# Nanobody design against a Tectomicrobia cupin protein

The target is a cupin type-2 domain-containing protein from unclassified Candidatus Tectomicrobia.

Target sequence: MSGEGRPEGGRALAVNLGEMVRFVPGGISSRTVFKDERGQAILFCLAPGEDLLEHTAAHPAAVHILEGSGTFEMEGEVHPAAPGALFHLPARLPHAVRAEPGGKGLVFLLTMFFLPK

Starting nanobody, numbered sequentially along the chain: QVQLQESGGGLVQAGGSLRLSCAASGTISSILVGGWYRQAPGKEREFVATIFSNGRTYYADSVKGRFTISRDNAKNTVYLQMNSLKPEDTAVYYCAVIVRERGRGRLRPYYWGQGTQVTVSS

Co-folded model of the target and the binder:
């Protein structure tokens, strides 16, 4: 594109995240809630027993647990992932999240903060 | 290299009590999460209770107030005390754990027991 014009920041948004929840049986679904040059938010829905295994990201992130139950692993510890839990992840921190195997699955919002440059 | 031994199941009359045990052995330094799950015939496996290394516990609504999960760290063992048992508690009960293993990295799979039958008669 000849224009490198990208939208300044994000646009205002009002949504109900609970209404966006959609599970894939035996799988993982994700939906971008918003994205701009400074960050993005993705809604993840993990079916019971599914996991996003240990990985790292170039950007800091916040994980807000919205529904269900599971475990969140970082820095050699395993934390409960239950509604109201918040996990802050500096860039490149290895972590893993797992939906409770026999529960209703796990729903969380991942917000990434894109680093400059 | 991690093995789970479940015990304590059996037949009991409604209103009775049972205590399930799950002993982990092998290349384990600690249990990070211990849990109990159950599956009745024709139904999906359901969550019953979990206990984390910091002592926090979580229970299914159907068992709150009747069941108590606990742990003995020295024995690498997780327990489920089941009181006021009802016929609807009849199921195969499975122990599952996330463990810290000697020589393993940060990600740890669940290890599952073979299951122990609990039958509650009226």

Every structure and binding effect described here is a computational prediction, not a measurement.

Mutant 1. After I to V at position 98, in the binder's CDR3, the modelled interface is plausibly less stable than that of the starting design, which remains the reference. I98 lightly brushes target T71, V78 and R98, whereas valine reaches only R98. Valine keeps the branched shape but is a carbon shorter, so even this marginal reach toward the target's strands seems useful.

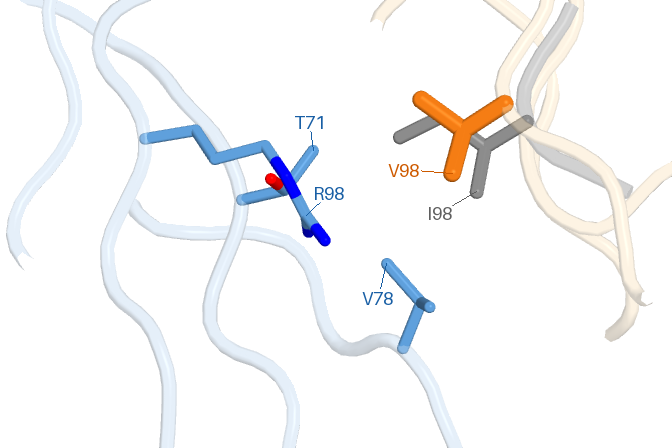
I to V at position 98 near target T71, V78 and R98, with the old side chain gray, the new one orange and target residues blue. In every panel, a dashed line is a polar contact in that particular model; some don't hold up in repeat predictions, and the text doesn't count them.

Mutant 2. Predicted affinity after I to D at position 98 and R to P at position 106, both in CDR3, stands far below that of the reference. Beforehand, I98 grazes the target and R106 rests on target P94. The mutant cannot be placed reliably, so its contacts are unknown. A partly buried charge or a proline-constrained loop could be responsible, and the pairing does not separate them.

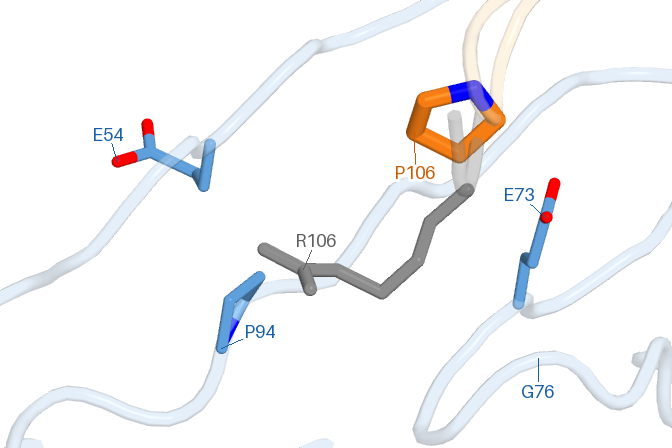
R to P at position 106, with target E54, E73, G76 and P94.

Mutant 3. The mutant with F to I at position 52, in CDR2, is predicted to bind far less strongly than the reference. F52 lies across target T71, V78, H79 and P80, and with isoleucine no dependable binding arrangement emerges. Hydrophobic character alone appears insufficient: a flat ring can probably cover this stretch of strand in a way that a smaller, branched side chain cannot.

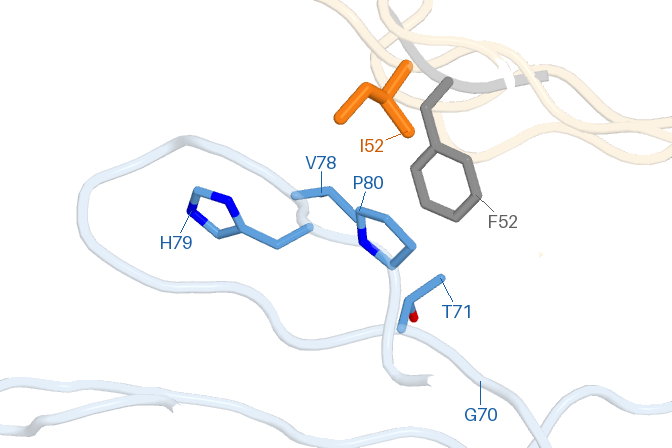
F to I at position 52, with target T71, V78, H79 and P80.

Mutant 4. With R to K at position 108, in CDR3, the computed strength of binding grows. R108 forms a salt bridge with target E73. Lysine keeps that bridge, packs against E73 and adds hydrogen bonds from its backbone to target E73 and R98, while binder I98 settles against target V78. The slimmer cation may let the loop sit closer to the target. This mutant becomes the reference.

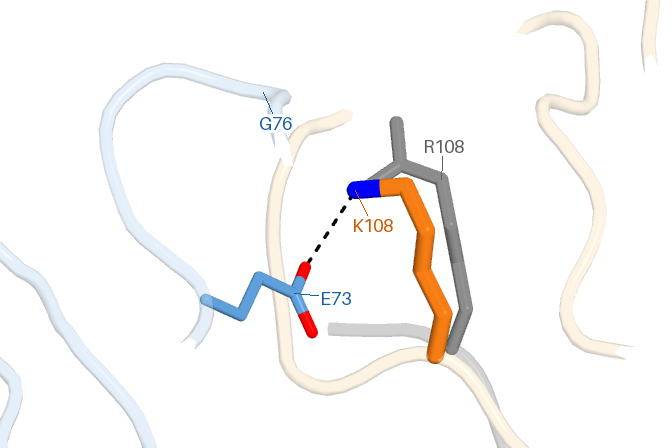
R to K at position 108, with target E73 and G76.

Mutant 5. Bearing F to E at position 52 in CDR2 and L to H at position 107 in CDR3, the binder is expected to bind far less strongly. In the reference, F52 covers the patch around target V78, and L107 sits against target D51, L53 and A96. The mutant's placement is too uncertain to assign contacts. Both replacements make a packing side chain more polar, and this result alone cannot apportion the loss.

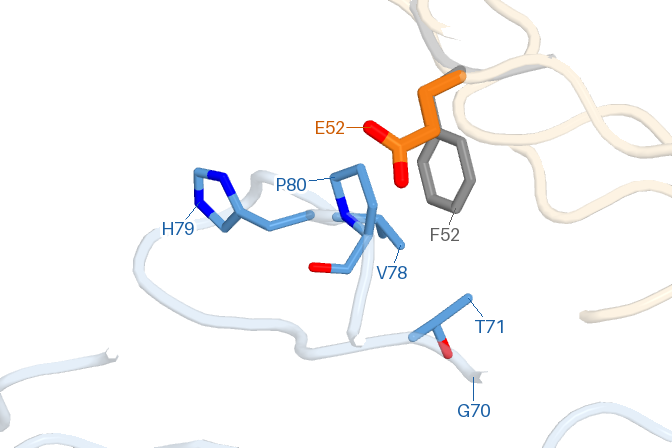
F to E at position 52, laid onto the reference pose, with target T71, V78, H79 and P80.

Mutant 6. After Y to K at position 110, in CDR3, the modelled interface is plausibly far less stable. Y110 packs against target R98 and P101, while lysine only skims target E100 and P101. An aromatic ring suits both a proline ring and the flat end of an arginine. Lysine lacks that surface and may also be repelled by target R98.

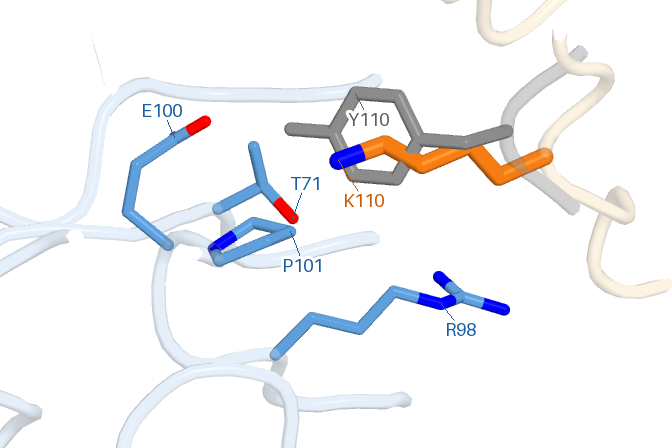
Y to K at position 110, with target R98, E100 and P101.

Mutant 7. Predicted affinity after E to D at position 101, in CDR3, stands above that of the reference. Neither acid holds a lasting contact with the target. Elsewhere, binder I98 loses its packing against target V78, L107 its packing against target A96, and K108 its salt bridge to target E73. The contacts do not explain the gain, though a shorter side chain might alter the loop's preferred shape. This mutant, carrying D101 and K108, becomes the reference.

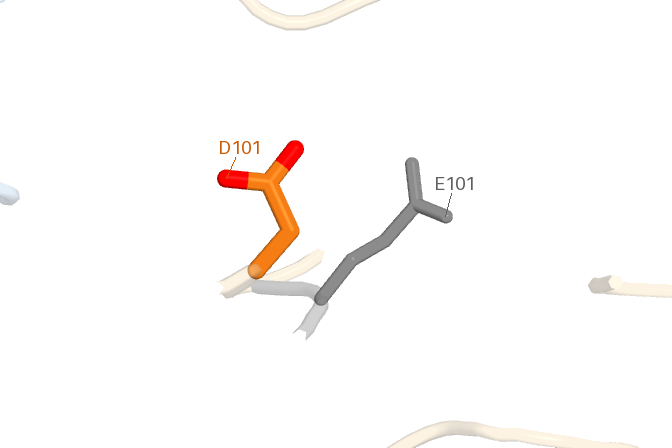
E to D at position 101, with no target residue near enough to draw.

Mutant 8. The mutant with I to P at position 98 is predicted to bind far less strongly. Isoleucine makes glancing contact with target T71, V78 and R98, and the proline version finds no reliable fit. Such a large loss from so light a contact suggests a structural cause: proline removes a backbone hydrogen-bond donor and may distort the base of CDR3.

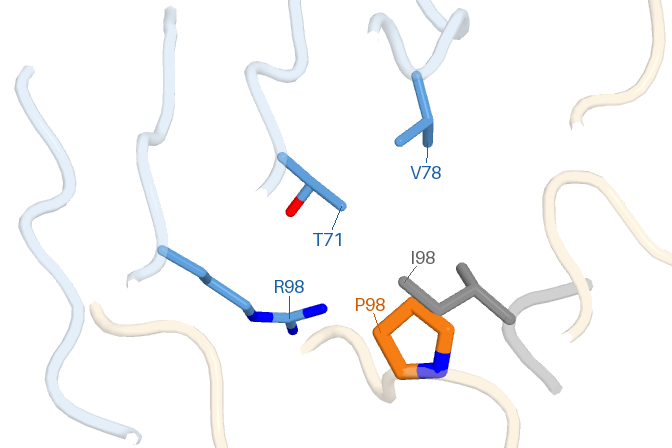
I to P at position 98, with target T71, V78 and R98.

Mutant 9. With T to D at position 50 in CDR2 and I to F at position 98 in CDR3, the computed strength of binding shrinks sharply. T50 just reaches target E100, and I98 sits loosely by target T71, V78 and R98. No trustworthy complex is obtained for the mutant. Aspartate could repel target E100, and phenylalanine could crowd its surroundings, but neither replacement is tested alone.

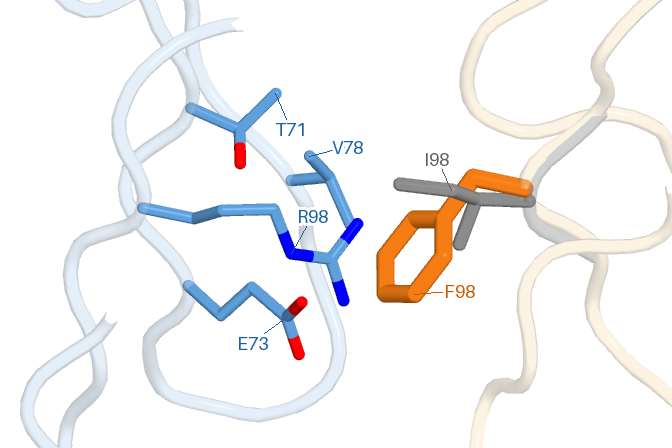
I to F at position 98, laid onto the reference pose, with target T71, E73, V78 and R98.

Mutant 10. Bearing L to E at position 107, the binder is expected to bind far less strongly. In the reference, leucine lies against target D51 and R98, whereas glutamate lies against target L53 and A96. Contact persists, so the likely problem is chemical. A carboxylate is costly to strip of water beside nonpolar residues, and the target's acidic D51 and E73 are close by.

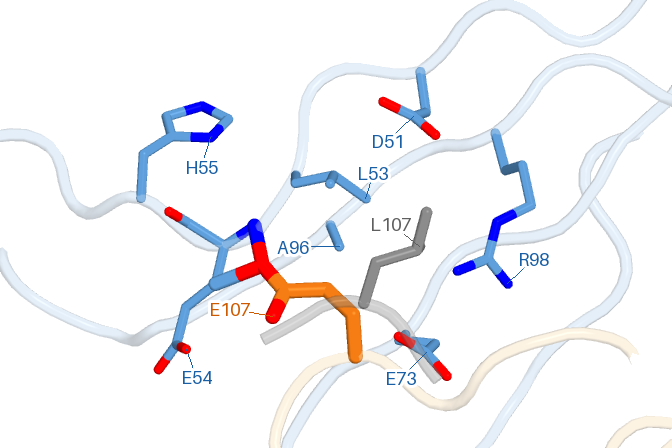
L to E at position 107, with target D51, L53, E73, A96 and R98.

Mutant 11. After Y to S at position 58, in CDR2, the modelled interface is plausibly about as stable as before. Y58 rests on target P80 and A82, while serine only grazes target S69. A salt bridge also appears between binder D61 and target K104. Either the ring contributes little or the new bridge offsets its removal. The reference keeps tyrosine.

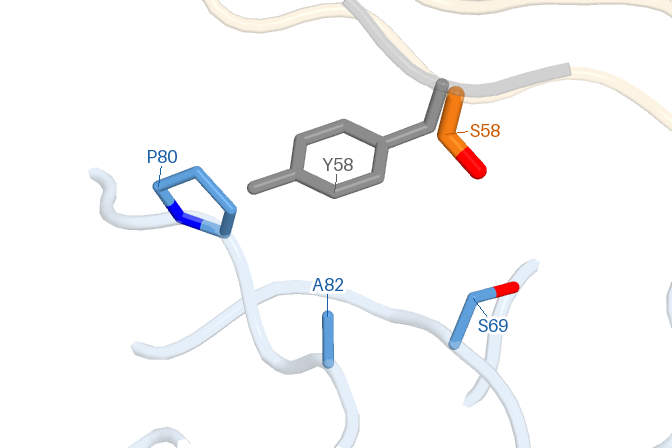
Y to S at position 58, with target S69, P80 and A82.

Mutant 12. Predicted affinity after L to M at position 107 stands roughly level with that of the reference. Methionine retains leucine's packing against target D51 and R98 and adds A96. The bridge from binder D61 to target K104 appears again, while binder R100 loses its hydrogen bond to the backbone of target G76. Set beside glutamate, this suggests that the site accepts nonpolar side chains of about leucine's size. The replacement is not carried forward.

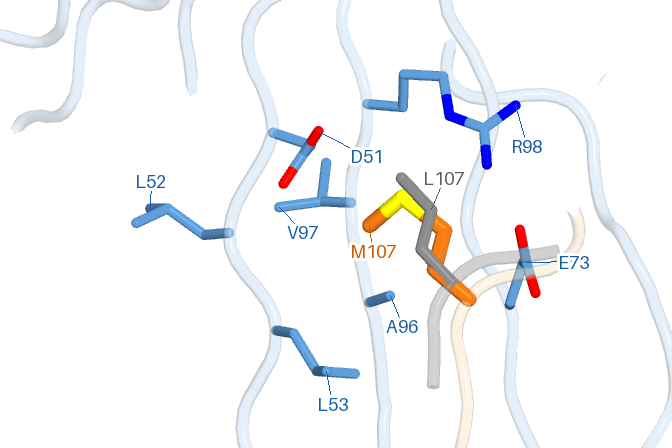
L to M at position 107, with target D51, A96 and R98.

Mutant 13. The mutant with Y to M at position 58 is predicted to bind about as strongly as the reference, which stays unchanged. Methionine keeps tyrosine's contact with target P80 and trades target A82 for S69. Aromatic, small polar and flexible nonpolar side chains fare alike here, so this position seems far more permissive than position 52, although both touch target P80.

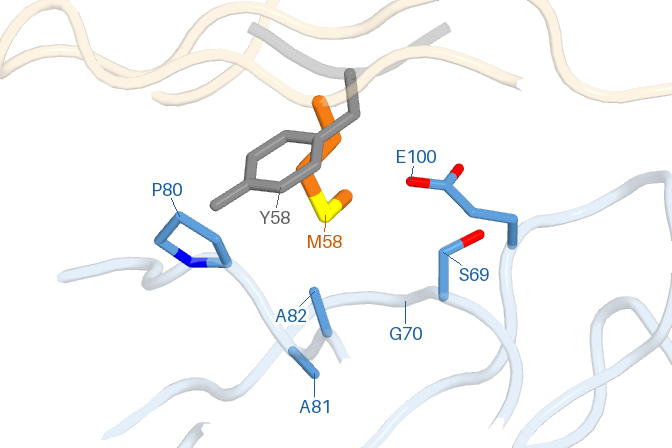
Y to M at position 58, with target S69, P80 and A82.

Mutant 14. With L to K at position 107 and P to Y at position 109, both in CDR3, the computed strength of binding shrinks greatly. L107 packs against target D51 and R98, and P109 lightly touches that same arginine. The mutant has no well-defined position on the target. Lysine brings positive charge near target R98, and losing proline may loosen the loop, so either or both could be at fault.

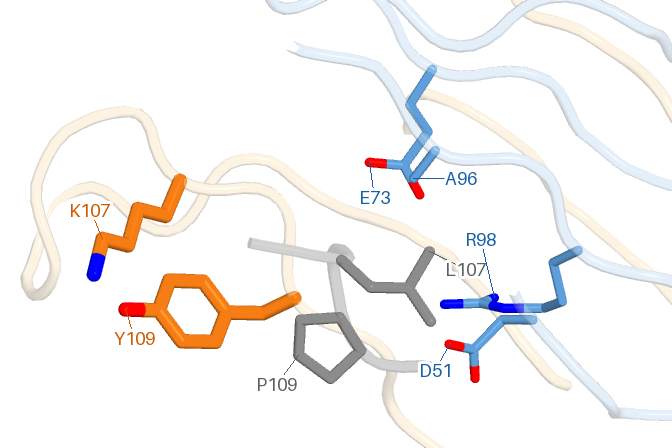
L to K at position 107 and P to Y at position 109, laid onto the reference pose, with target D51, E73, A96 and R98.

Mutant 15. Bearing G to S at position 105, in CDR3, the binder is expected to bind with essentially unchanged strength. Glycine skims target L53 and H55, and serine makes no persistent contact. Those faint contacts appear dispensable, and the loop seems to have room for a small side chain. The reference keeps glycine.

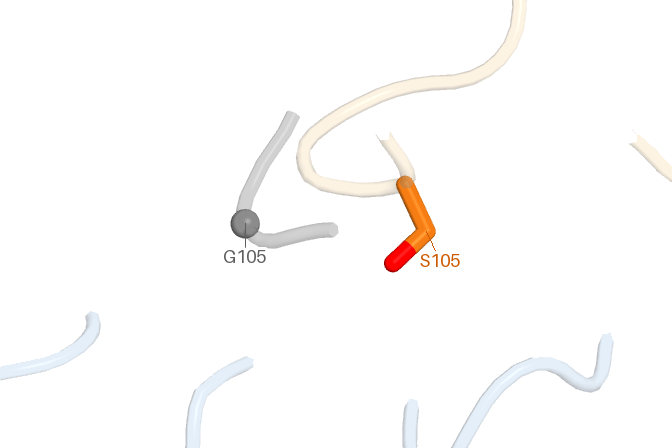
G to S at position 105, with the old binder laid onto the new pose and no target residue near enough to draw.

Mutant 16. After F to E at position 52, this time alone, the modelled interface is plausibly far less stable. The ring's packing against target T71, V78, H79 and P80 gives way to a complex too uncertain to interpret. Glutamate could thus account for the loss in mutant 5, though that does not clear histidine at position 107. As with isoleucine, the likely cost is the missing aromatic face, here compounded by charge.

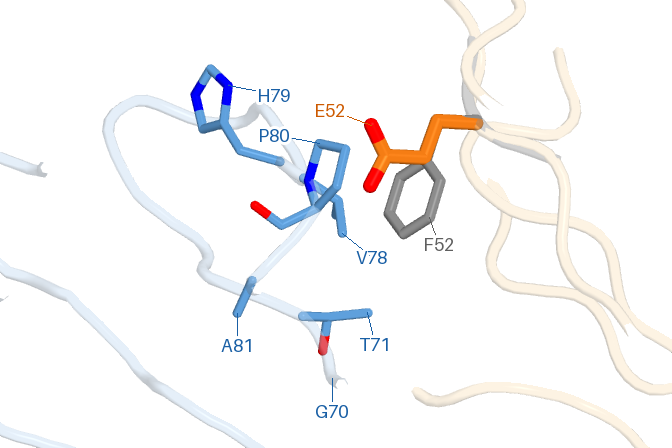
F to E at position 52, laid onto the reference pose, with target T71, V78, H79, P80 and A81.

Mutant 17. Predicted affinity after Y to W at position 110 stands far below that of the reference. Tyrosine fits against target R98 and P101, but tryptophan retains only a faint contact with R98. Since lysine also loses this packing, the site appears to select for tyrosine's particular size and shape, which a larger aromatic ring does not reproduce.

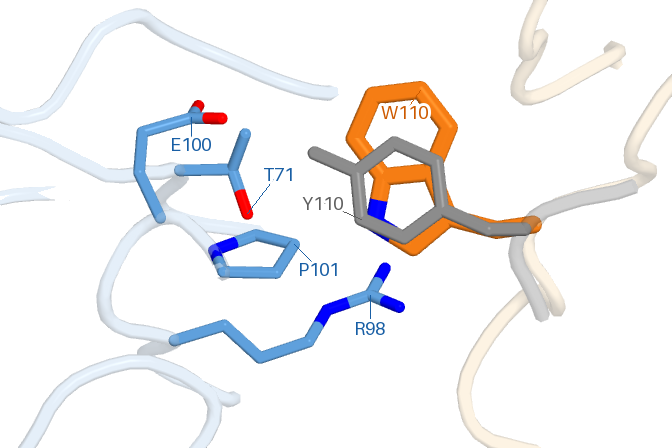
Y to W at position 110, with target R98, E100 and P101.

Mutant 18. The mutant with Y to V at position 58 in CDR2 and R to L at position 106 in CDR3 is predicted to bind more strongly, and becomes the reference. Valine keeps tyrosine's contact with target A82 but gives up P80. Where R106 only brushes target L53 and E73, leucine nestles against L53, E73, P94 and H95. In the binder's framework, R45 gains hydrogen bonds to the backbone of target P101 and G103, and F47 gains packing against target S69 while losing its backbone hydrogen bond to target G102. Binder R100 loses its hydrogen bond to target G76, and K108 its packing against target E73. Leucine's closer fit is a plausible contributor, but the gain can be assigned only to the pair.

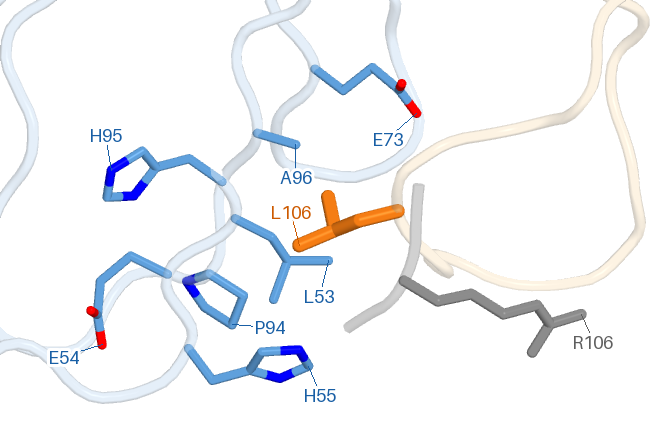
R to L at position 106, with target L53, E73, P94 and H95.

Mutant 18 is the best design overall. It carries Y to V at position 58, E to D at position 101, R to L at position 106 and R to K at position 108. Its interface is modelled with confidence, and its predicted binding is far stronger than that of the starting nanobody.

Final sequence: QVQLQESGGGLVQAGGSLRLSCAASGTISSILVGGWYRQAPGKEREFVATIFSNGRTVYADSVKGRFTISRDNAKNTVYLQMNSLKPEDTAVYYCAVIVRDRGRGLLKPYYWGQGTQVTVSS

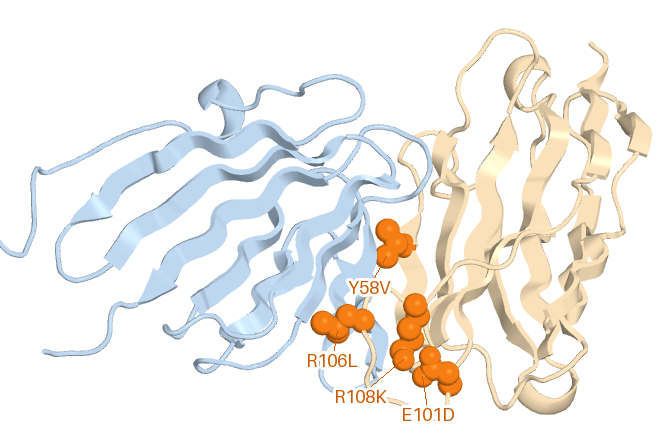
The whole final complex, with the target pale blue, the binder pale orange and side chains that differ from the start as orange spheres.

Against this target, the predictions favor closely fitted aromatic side chains: phenylalanine at binder position 52, over target T71 and V78 to P80, and tyrosine at 110, against target R98 and P101. In CDR3 they also favor isoleucine at 98, aspartate over glutamate at the non-contacting position 101, leucine or methionine at 107, and lysine at 108, whose backbone hydrogen-bonds to target E73 and R98. Leucine at 106 is favored together with valine at 58. Binder Y37, R45, F47 and W112 engage the target loop from E100 to G103, L32 and V33 meet target V78, and R100 pairs with target E77, although none of these binder positions is tested by replacement.

Position 58 appears to leave the most freedom, and 105 accepts serine. The predictions disfavor removing the ring at 52, valine or proline at 98, glutamate at 107, and lysine or tryptophan at 110.